A tyrosine on a target helix sat at the heart of this site, among alanines, prolines and a leucine, with polar residues around the rim. The target was a bacterial YCII-related domain-containing protein, and the binder a helical minibinder of 75 residues.

The target sequence was: MFVVLIHYTKPLAEVDLHKPAHSAYLDQFYANKTMIVSGRRVDGRGGVLIANIASRAELDKLIASDPYKLNGVAEYEVIDFHPGKYAQEFGAFIHATPVINELRPDTPIPGGDVGTTSR

The starting design was: SAEERIRRIIEIASRLFERDVQHMKKPQSKEVLRRVVESFFAGLARKVRELLKDPSEILAIVDRFQREALELVDQ

Co-folded model of the target and the binder:
């Protein structure tokens, strides 16, 4: 699972020219649960994406077509992590990636129940 | 006028977006690009309806740019 930090490299007025296209682009990845959440950073200097995508190579393809990237108004920092613990409702996003193979206390992946020695 | 200003904004936004579609073709499938095009122009159409009492002429312009963008996807 990936956390992506977006760092704006242009003034906000220039970045915002591309915001409608960026939003339309990201909308496609919410429909298939690839994009979990995205938002502008509170400091206004960029954004955050949390994505559940199969590989870094697939994430790099997503980033490469982002209108912010295409127009040179942002740079990206990627953190790859294993979701070790999560709220129960978040399990719907875990199923969509290879990292779902990890057993979770609250949401057993391969058909088992929580709280016993069963798998 | 307000309508002329809105028309210019729609034209600029649409032309910038068409440039983005051309660059997206390399890493993205045609299916993804069609949905991005549809989402972008649905957003523009919704905004035009909110801003104009009689949006019909500007909505026709939005439709034309959407068709052009979809043609770019299919190339």
């Amino acid at each position: 699972m990936f956390v992506v930090l977006i760092h704006y490299t242009k003034p906000l007025a220039e970045v915002d020219l591309h915001k409608p296209a960026h939003s339309a682009y990201l909308d496609q990845f919410y429909a298939n649960k690839t994009m979990i959440v995205s938002g502008r950073r509170v400091d206004g200097r960029g954004g955050v994406l949390i994505a559940n995508i199969a590989s870094r190579a697939e994430l790099d393809k997503l980033i490469a077509s982002d209108p912010y990237k295409l127009n040179g108004v942002a740079e990206y920092e990627v953190i790859d992590f294993h979701p070790g613990k999560y709220a129960q409702e978040f399990g719907a996003f875990i199923h969509a990636t290879p990292v779902i193979n990890e057993l979770r206390p609250d949401t057993p992946i391969p058909g088992g129940d929580v709280g016993t020695t069963s798998r | 006028s307000a309508e002329e200003r809105i028309r210019r904004i729609i034209e600029i936004a649409s032309r910038l977006f068409e440039r983005d579609v051309q660059h997206m073709k390399k890493p993205q499938s045609k299916e993804v690009l069609r949905r991005v095009v549809e989402s972008f122009f649905a957003g523009l159409a919704r905004k035009v309806r909110e801003l104009l009492k009689d949006p019909s002429e500007i909505l026709a312009i939005v439709d034309r740019f959407q068709r052009e963008a979809l043609e770019l996807v299919d190339q």

Every structure and binding effect here came from a prediction model, and none was measured.

At the start, the binder's first helix placed Met24 against target Tyr25 and Pro67, while its Asp20 hydrogen-bonded to target Asn71. The second helix laid Val36 and Phe40 along the target helix from Pro20 to Gln28.

## Variant 1

With phenylalanine 17 to serine and glutamine 28 to arginine, predicted affinity decreased. Binder Phe17 had rested on target Ala21, and binder Gln28 had hydrogen-bonded to target Tyr25. No reliable pose emerged to separate the mutations, and the start remained the working design.

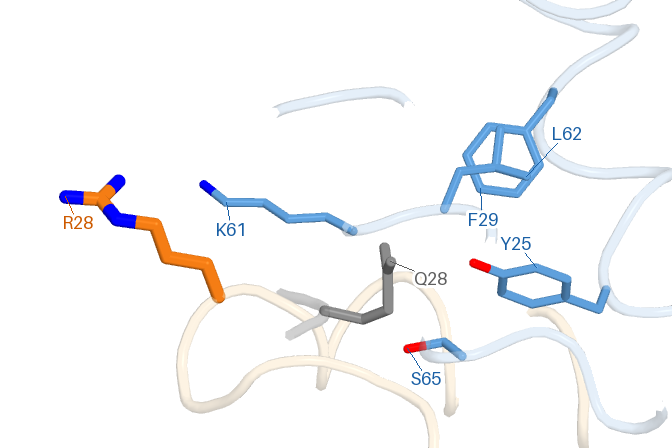
Glutamine 28 to arginine, overlaid on the earlier pose, with the old side chain gray, the new orange, and target residues including Tyr25, Lys61 and Ser65 blue. Each close-up shows one of several predicted models, with close polar atoms joined by dashes; the text follows the consensus of the predictions, so the two can differ.

## Variant 2

Benchmarked against the working design, proline 27 to valine ranked far higher for predicted binding. Ending the first helix, proline had only grazed target Ser65. In a shifted pose, valine packed against target Ser65, Leu70 and Thr107 and made a backbone hydrogen bond with target Arg104. Restoring the amide hydrogen that proline lacks may have helped. Valine was kept.

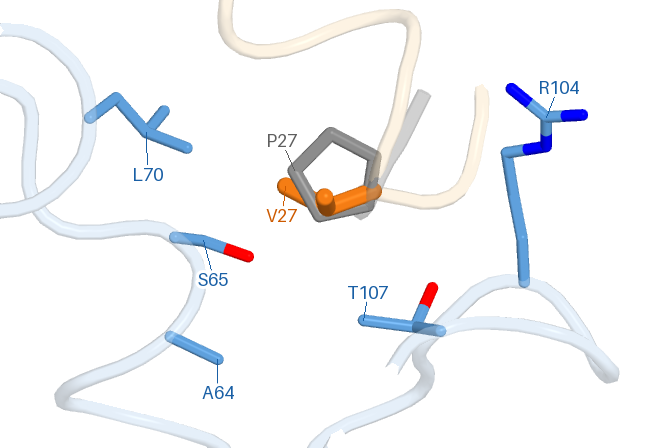
Proline 27 to valine near target Ser65, Leu70, Arg104 and Thr107, with the old binder overlaid on the new pose.

## Variant 3

Glutamine 28 to leucine with valine 32 to alanine was computed to be affinity-enhancing. The binder's loop residue 28 traded hydrogen bonds to target Ser65 and Asn101 for packing against target Tyr25 and Glu102, and binder Ala32 settled against that glutamate. Leucine plausibly suited the aromatic ring, though neither mutation was tested alone. Both were carried forward.

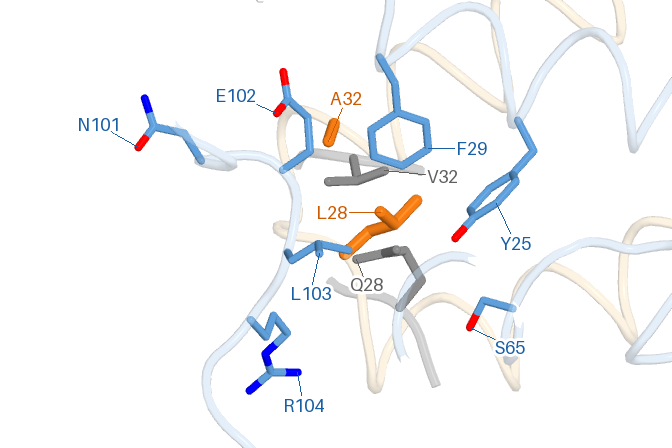
Glutamine 28 to leucine and valine 32 to alanine, near target Tyr25 and Glu102.

## Variant 4

For this binder, phenylalanine 40 to tyrosine was predicted to help binding. Either ring covered target Pro20 and Ala21, so local contacts did not explain the gain. Elsewhere, the backbone of binder His23 gained a hydrogen bond to target Ser65, and binder Leu28 reached target Gln28. Tyrosine joined the working design.

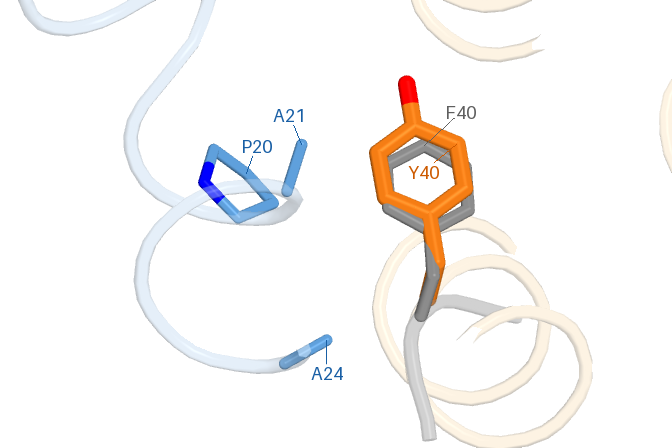
Phenylalanine 40 to tyrosine, beside target Pro20, Ala21 and Ala24.

## Variant 5

With aspartate 20 to isoleucine, valine 27 to glutamate and tyrosine 40 to phenylalanine, expected affinity fell sharply, and no dependable pose remained. Isoleucine could not reproduce aspartate's hydrogen bond to target Asn71, and glutamate put a charge where valine had met target Phe29 and Lys61. Any of the mutations could have contributed.

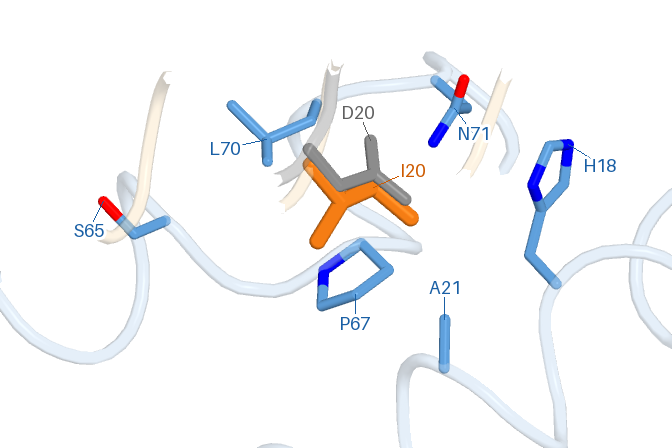
Aspartate 20 to isoleucine, overlaid on the earlier pose near target Pro67, Leu70 and Asn71.

## Variant 6

Against the working design, arginine 19 to glycine, aspartate 20 to tyrosine and serine 39 to arginine together ranked far lower for predicted binding. The binder could not be placed reliably. Of the replaced residues, only Asp20 had been firmly engaged, with target Pro67, Leu70 and Asn71, although glycine may also have loosened the helix.

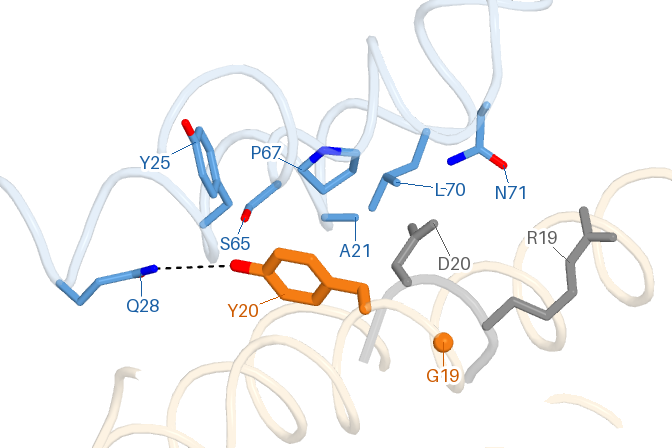
Aspartate 20 to tyrosine and arginine 19 to glycine, with target Pro67, Leu70 and Asn71.

## Variant 7

Histidine 23 to isoleucine was modelled as strongly affinity-reducing. This first-helix position still touched target Leu70, but its backbone hydrogen bond to target Ser65 disappeared. A side chain branching so near the backbone may have changed how the helix sat.

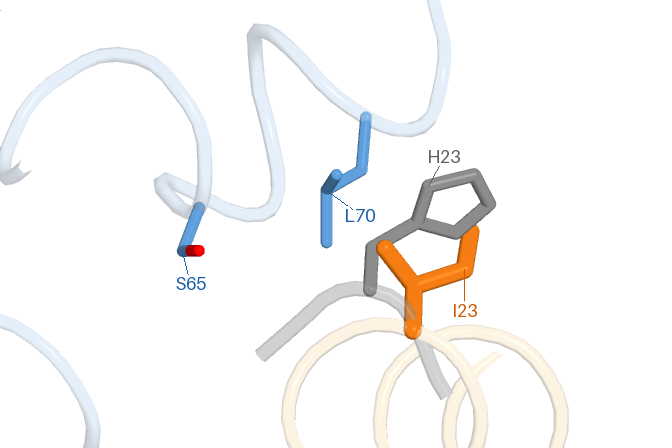
Histidine 23 to isoleucine, beside target Ser65 and Leu70.

## Variant 8

Serine 29 to aspartate with serine 39 to arginine was predicted to be about binding-neutral. Binder Arg39 formed a salt bridge with target Asp27, but loop position 29 let go of target Glu102 and Leu103, and binder Arg35 lost its bridge to that glutamate. Gain and loss may have cancelled, and neither mutation was kept.

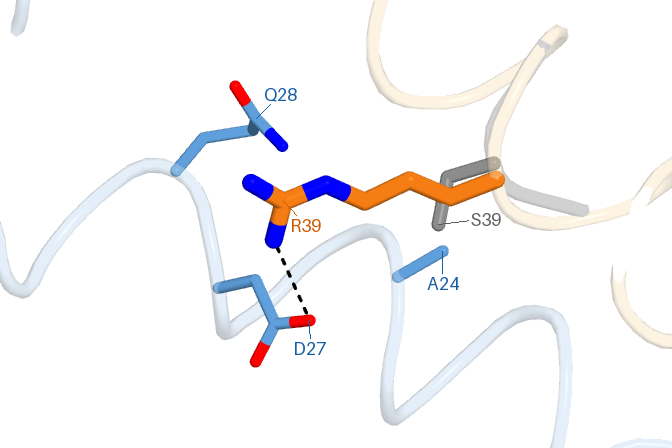
Serine 39 to arginine, near target Ala24, Asp27 and Gln28.

## Variant 9

With serine 29 to phenylalanine, computed affinity dropped steeply. Serine had hydrogen-bonded to the backbone of target Glu102, whereas the ring spread along the target from Asn101 to Pro105. Meanwhile, the binder's first helix lost contacts with target Lys61, Ser65 and Pro67, which perhaps mattered more.

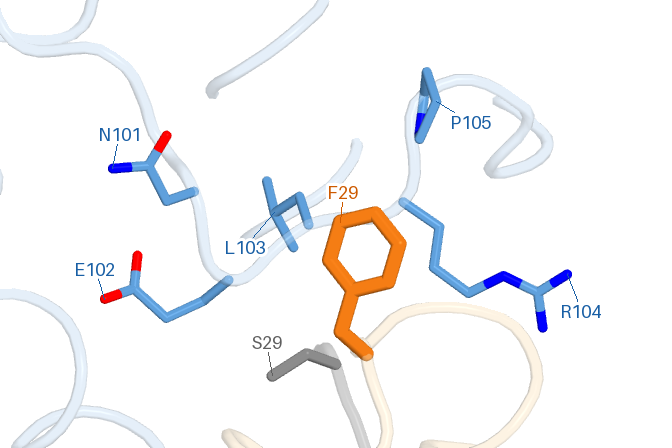
Serine 29 to phenylalanine, along target Asn101 through Pro105.

## Variant 10

Compared with the working design, serine 29 to valine with arginine 35 to histidine ranked lower for predicted binding. Valine lacked the hydroxyl that had bonded to target Glu102. On the second helix, histidine lost arginine's salt bridge to that glutamate and hydrogen bond to target Gln28, probably for want of reach and charge.

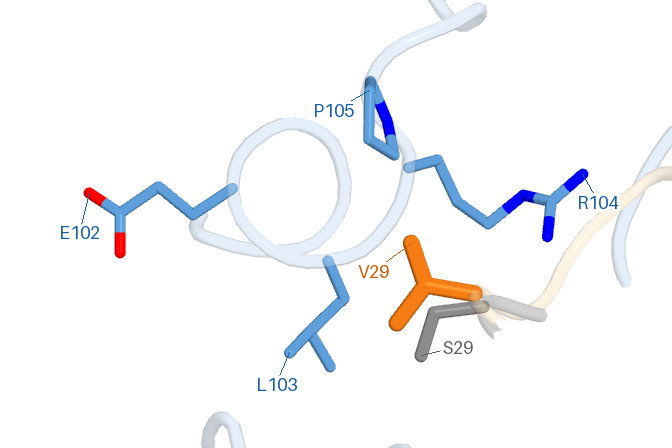
Serine 29 to valine, near target Glu102 and Leu103.

## Variant 11

Leucine 16 to isoleucine, lysine 26 to glutamine and glycine 43 to tryptophan were together predicted to be affinity-enhancing. The pose shifted, and tryptophan reached from the second helix to target Pro20, where glycine had offered nothing. Binder position 16 loosened against target His18, and binder position 26 stayed unengaged. Aromatic rings often stack well on proline, but the credit belonged to the set, which was carried forward.

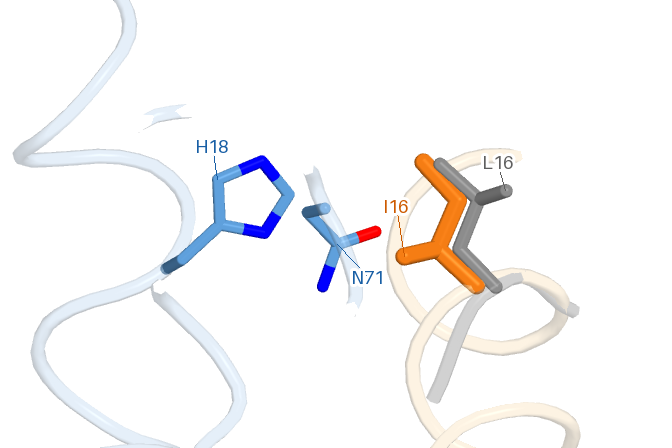
Leucine 16 to isoleucine near target His18 and Asn71, with the old binder overlaid on the new pose.

## Variant 12

For this binder, histidine 23 to aspartate was expected to hinder binding severely. Contact with target Leu70 survived, but the backbone bond to target Ser65 went again, and in the altered pose binder Val27 left target Phe29. A small charged group probably made a poor partner for leucine.

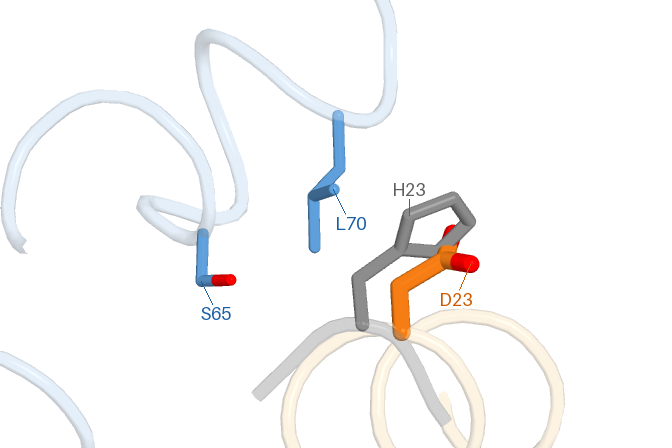
Histidine 23 to aspartate, beside target Ser65 and Leu70.

## Variant 13

With glutamine 26 to methionine, alanine 32 to isoleucine and serine 39 to threonine, predicted affinity decreased. Methionine found no lasting partner, isoleucine stayed on target Gln28, and threonine added a hydrogen bond to it. But the binder moved, losing its His23 bond to target Ser65 and its Val27 contact with target Phe29, possibly because of the added bulk.

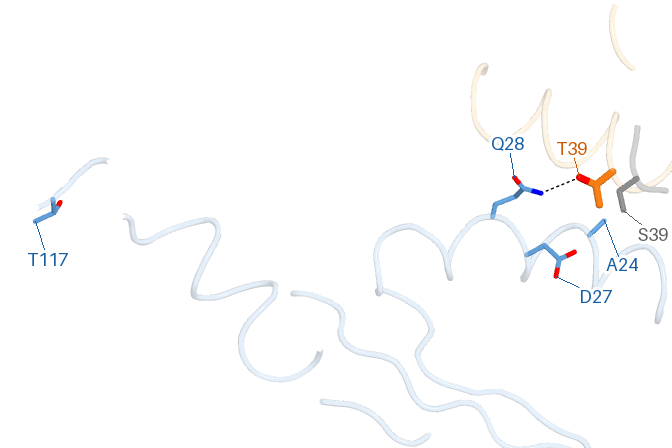
Serine 39 to threonine, near target Ala24, Asp27 and Gln28.

## Variant 14

Benchmarked against the working design, methionine 24 to histidine with arginine 46 to proline ranked far lower for modelled binding, with no trustworthy pose. Methionine had nestled against target Tyr25 and Pro67, where a rigid polar ring might fit badly. Binder Arg46 had no stable contact, but proline could have disrupted the second helix.

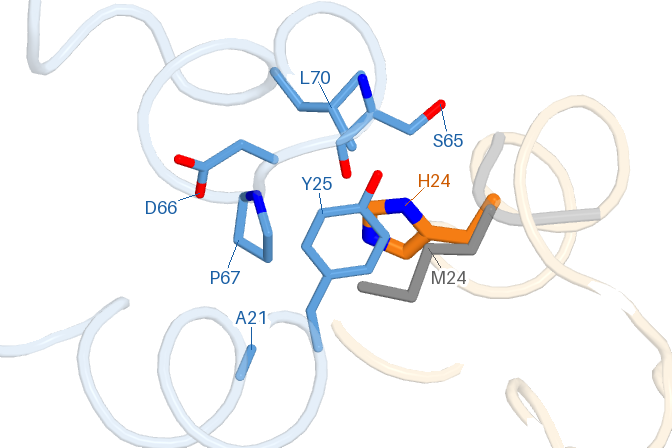
Methionine 24 to histidine, overlaid on the earlier pose near target Tyr25 and Pro67.

## Variant 15

Histidine 23 to valine was computed to be affinity-reducing. Valine packed against target Ser65 and Leu70 but, like isoleucine and aspartate, lost the backbone hydrogen bond. Packing against the serine may have softened the penalty.

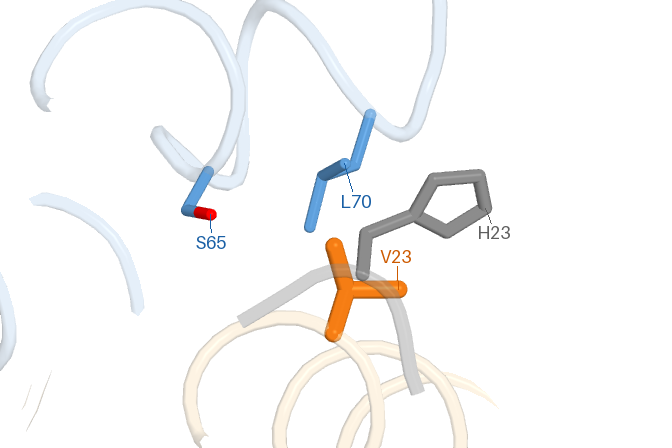
Histidine 23 to valine, beside target Ser65 and Leu70.

## Variant 16

Isoleucine 16 to asparagine, valine 27 to glutamine and tryptophan 43 to serine were together predicted to hinder binding. In a shifted pose, asparagine hydrogen-bonded to target Asn71, binder position 27 moved from target Phe29 and Ile100 to Lys61 and Ser65, and serine only brushed target Pro20. The new contacts apparently did not repay the lost nonpolar packing.

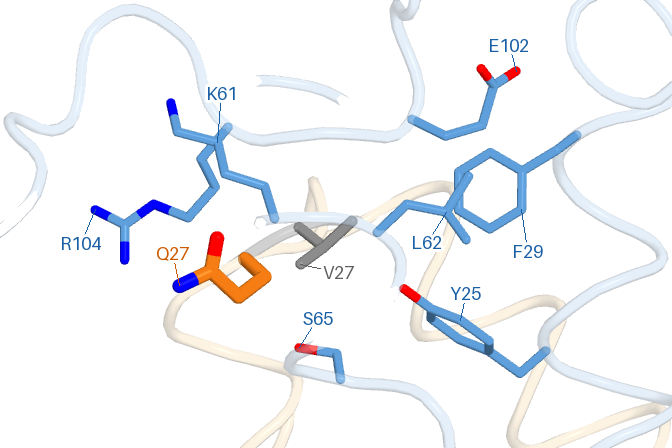
Valine 27 to glutamine, near target Phe29, Lys61, Ser65 and Arg104.

## Variant 17

With valine 27 to tryptophan, expected affinity declined. The large ring abandoned target Phe29 and Ile100 for a patch including target Lys61, Ser65 and Pro108. The pose changed, and binder Leu28 and Ala32 came off target Gln28, suggesting that tryptophan was too big for valine's niche.

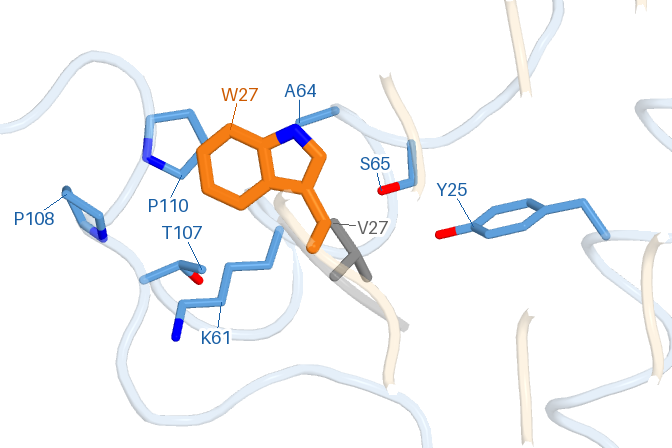
Valine 27 to tryptophan, near target Lys61, Ser65, Thr107 and Pro108.

## Variant 18

Set against the working design, arginine 46 to glutamine ranked about equally for predicted binding. Neither side chain engaged the target consistently from this second-helix position, which probably explained the indifference. Arginine stayed.

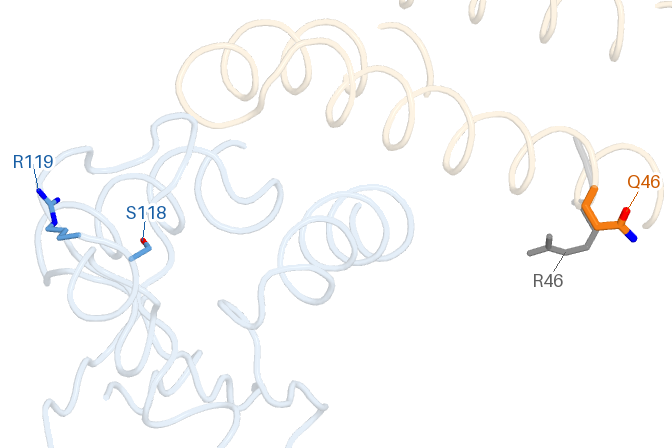
Arginine 46 to glutamine, with target Ser118 and Arg119.

## Variant 19

Aspartate 20 to threonine, methionine 24 to histidine and arginine 46 to asparagine were together modelled as strongly affinity-reducing, leaving no convincing pose. Since binder position 46 had tolerated glutamine, the likelier causes were removing aspartate from target Asn71 and methionine from target Tyr25 and Pro67.

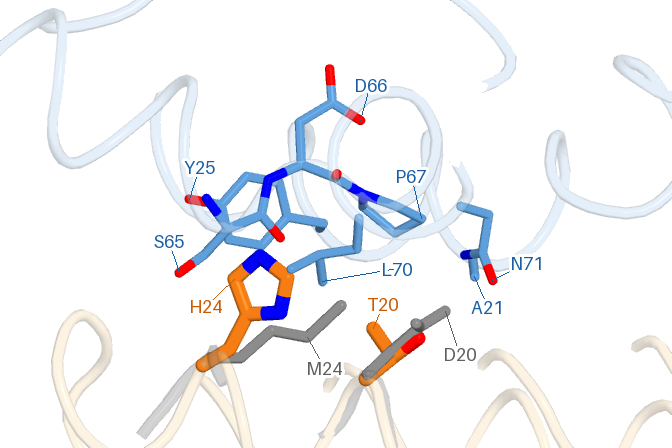
Methionine 24 to histidine and aspartate 20 to threonine, overlaid on the earlier pose near target Tyr25, Pro67 and Asn71.

## What the predictions favored

The best design was variant 11, which had a confidently modelled interface and ranked far above the start for predicted binding. It carried the new residues Ile16, Gln26, Val27, Leu28, Ala32, Tyr40 and Trp43.

Its sequence was: SAEERIRRIIEIASRIFERDVQHMKQVLSKEALRRVVESYFAWLARKVRELLKDPSEILAIVDRFQREALELVDQ

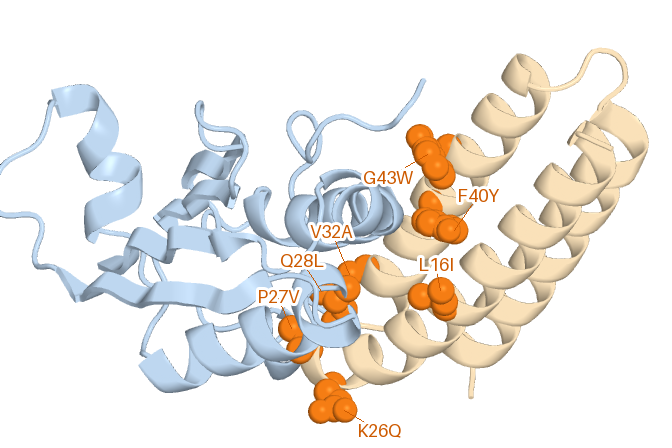
The final complex, with the target pale blue, the binder pale orange and side chains differing from the start as orange spheres.

On the binder's first helix, the predictions favored Asp20 as a hydrogen-bond partner for target Asn71, His23 beside target Ser65 and Leu70, and flexible, nonpolar Met24 against target Tyr25 and Pro67. Of these, only the histidine was tested alone. Around the binder's loop, they favored modest hydrophobic residues, Val27 and Leu28, on the patch formed by target Tyr25, Phe29 and Ile100, followed by the binder's small, polar Ser29. On the second helix, they favored small Ala32 and long, polar Arg35 at target Gln28, with aromatic Tyr40 and Trp43 over target Pro20.

They argued against replacing binder residues 20, 23 and 24, and against large rings at binder positions 27 and 29, where new contacts came with the loss of others across the central helices.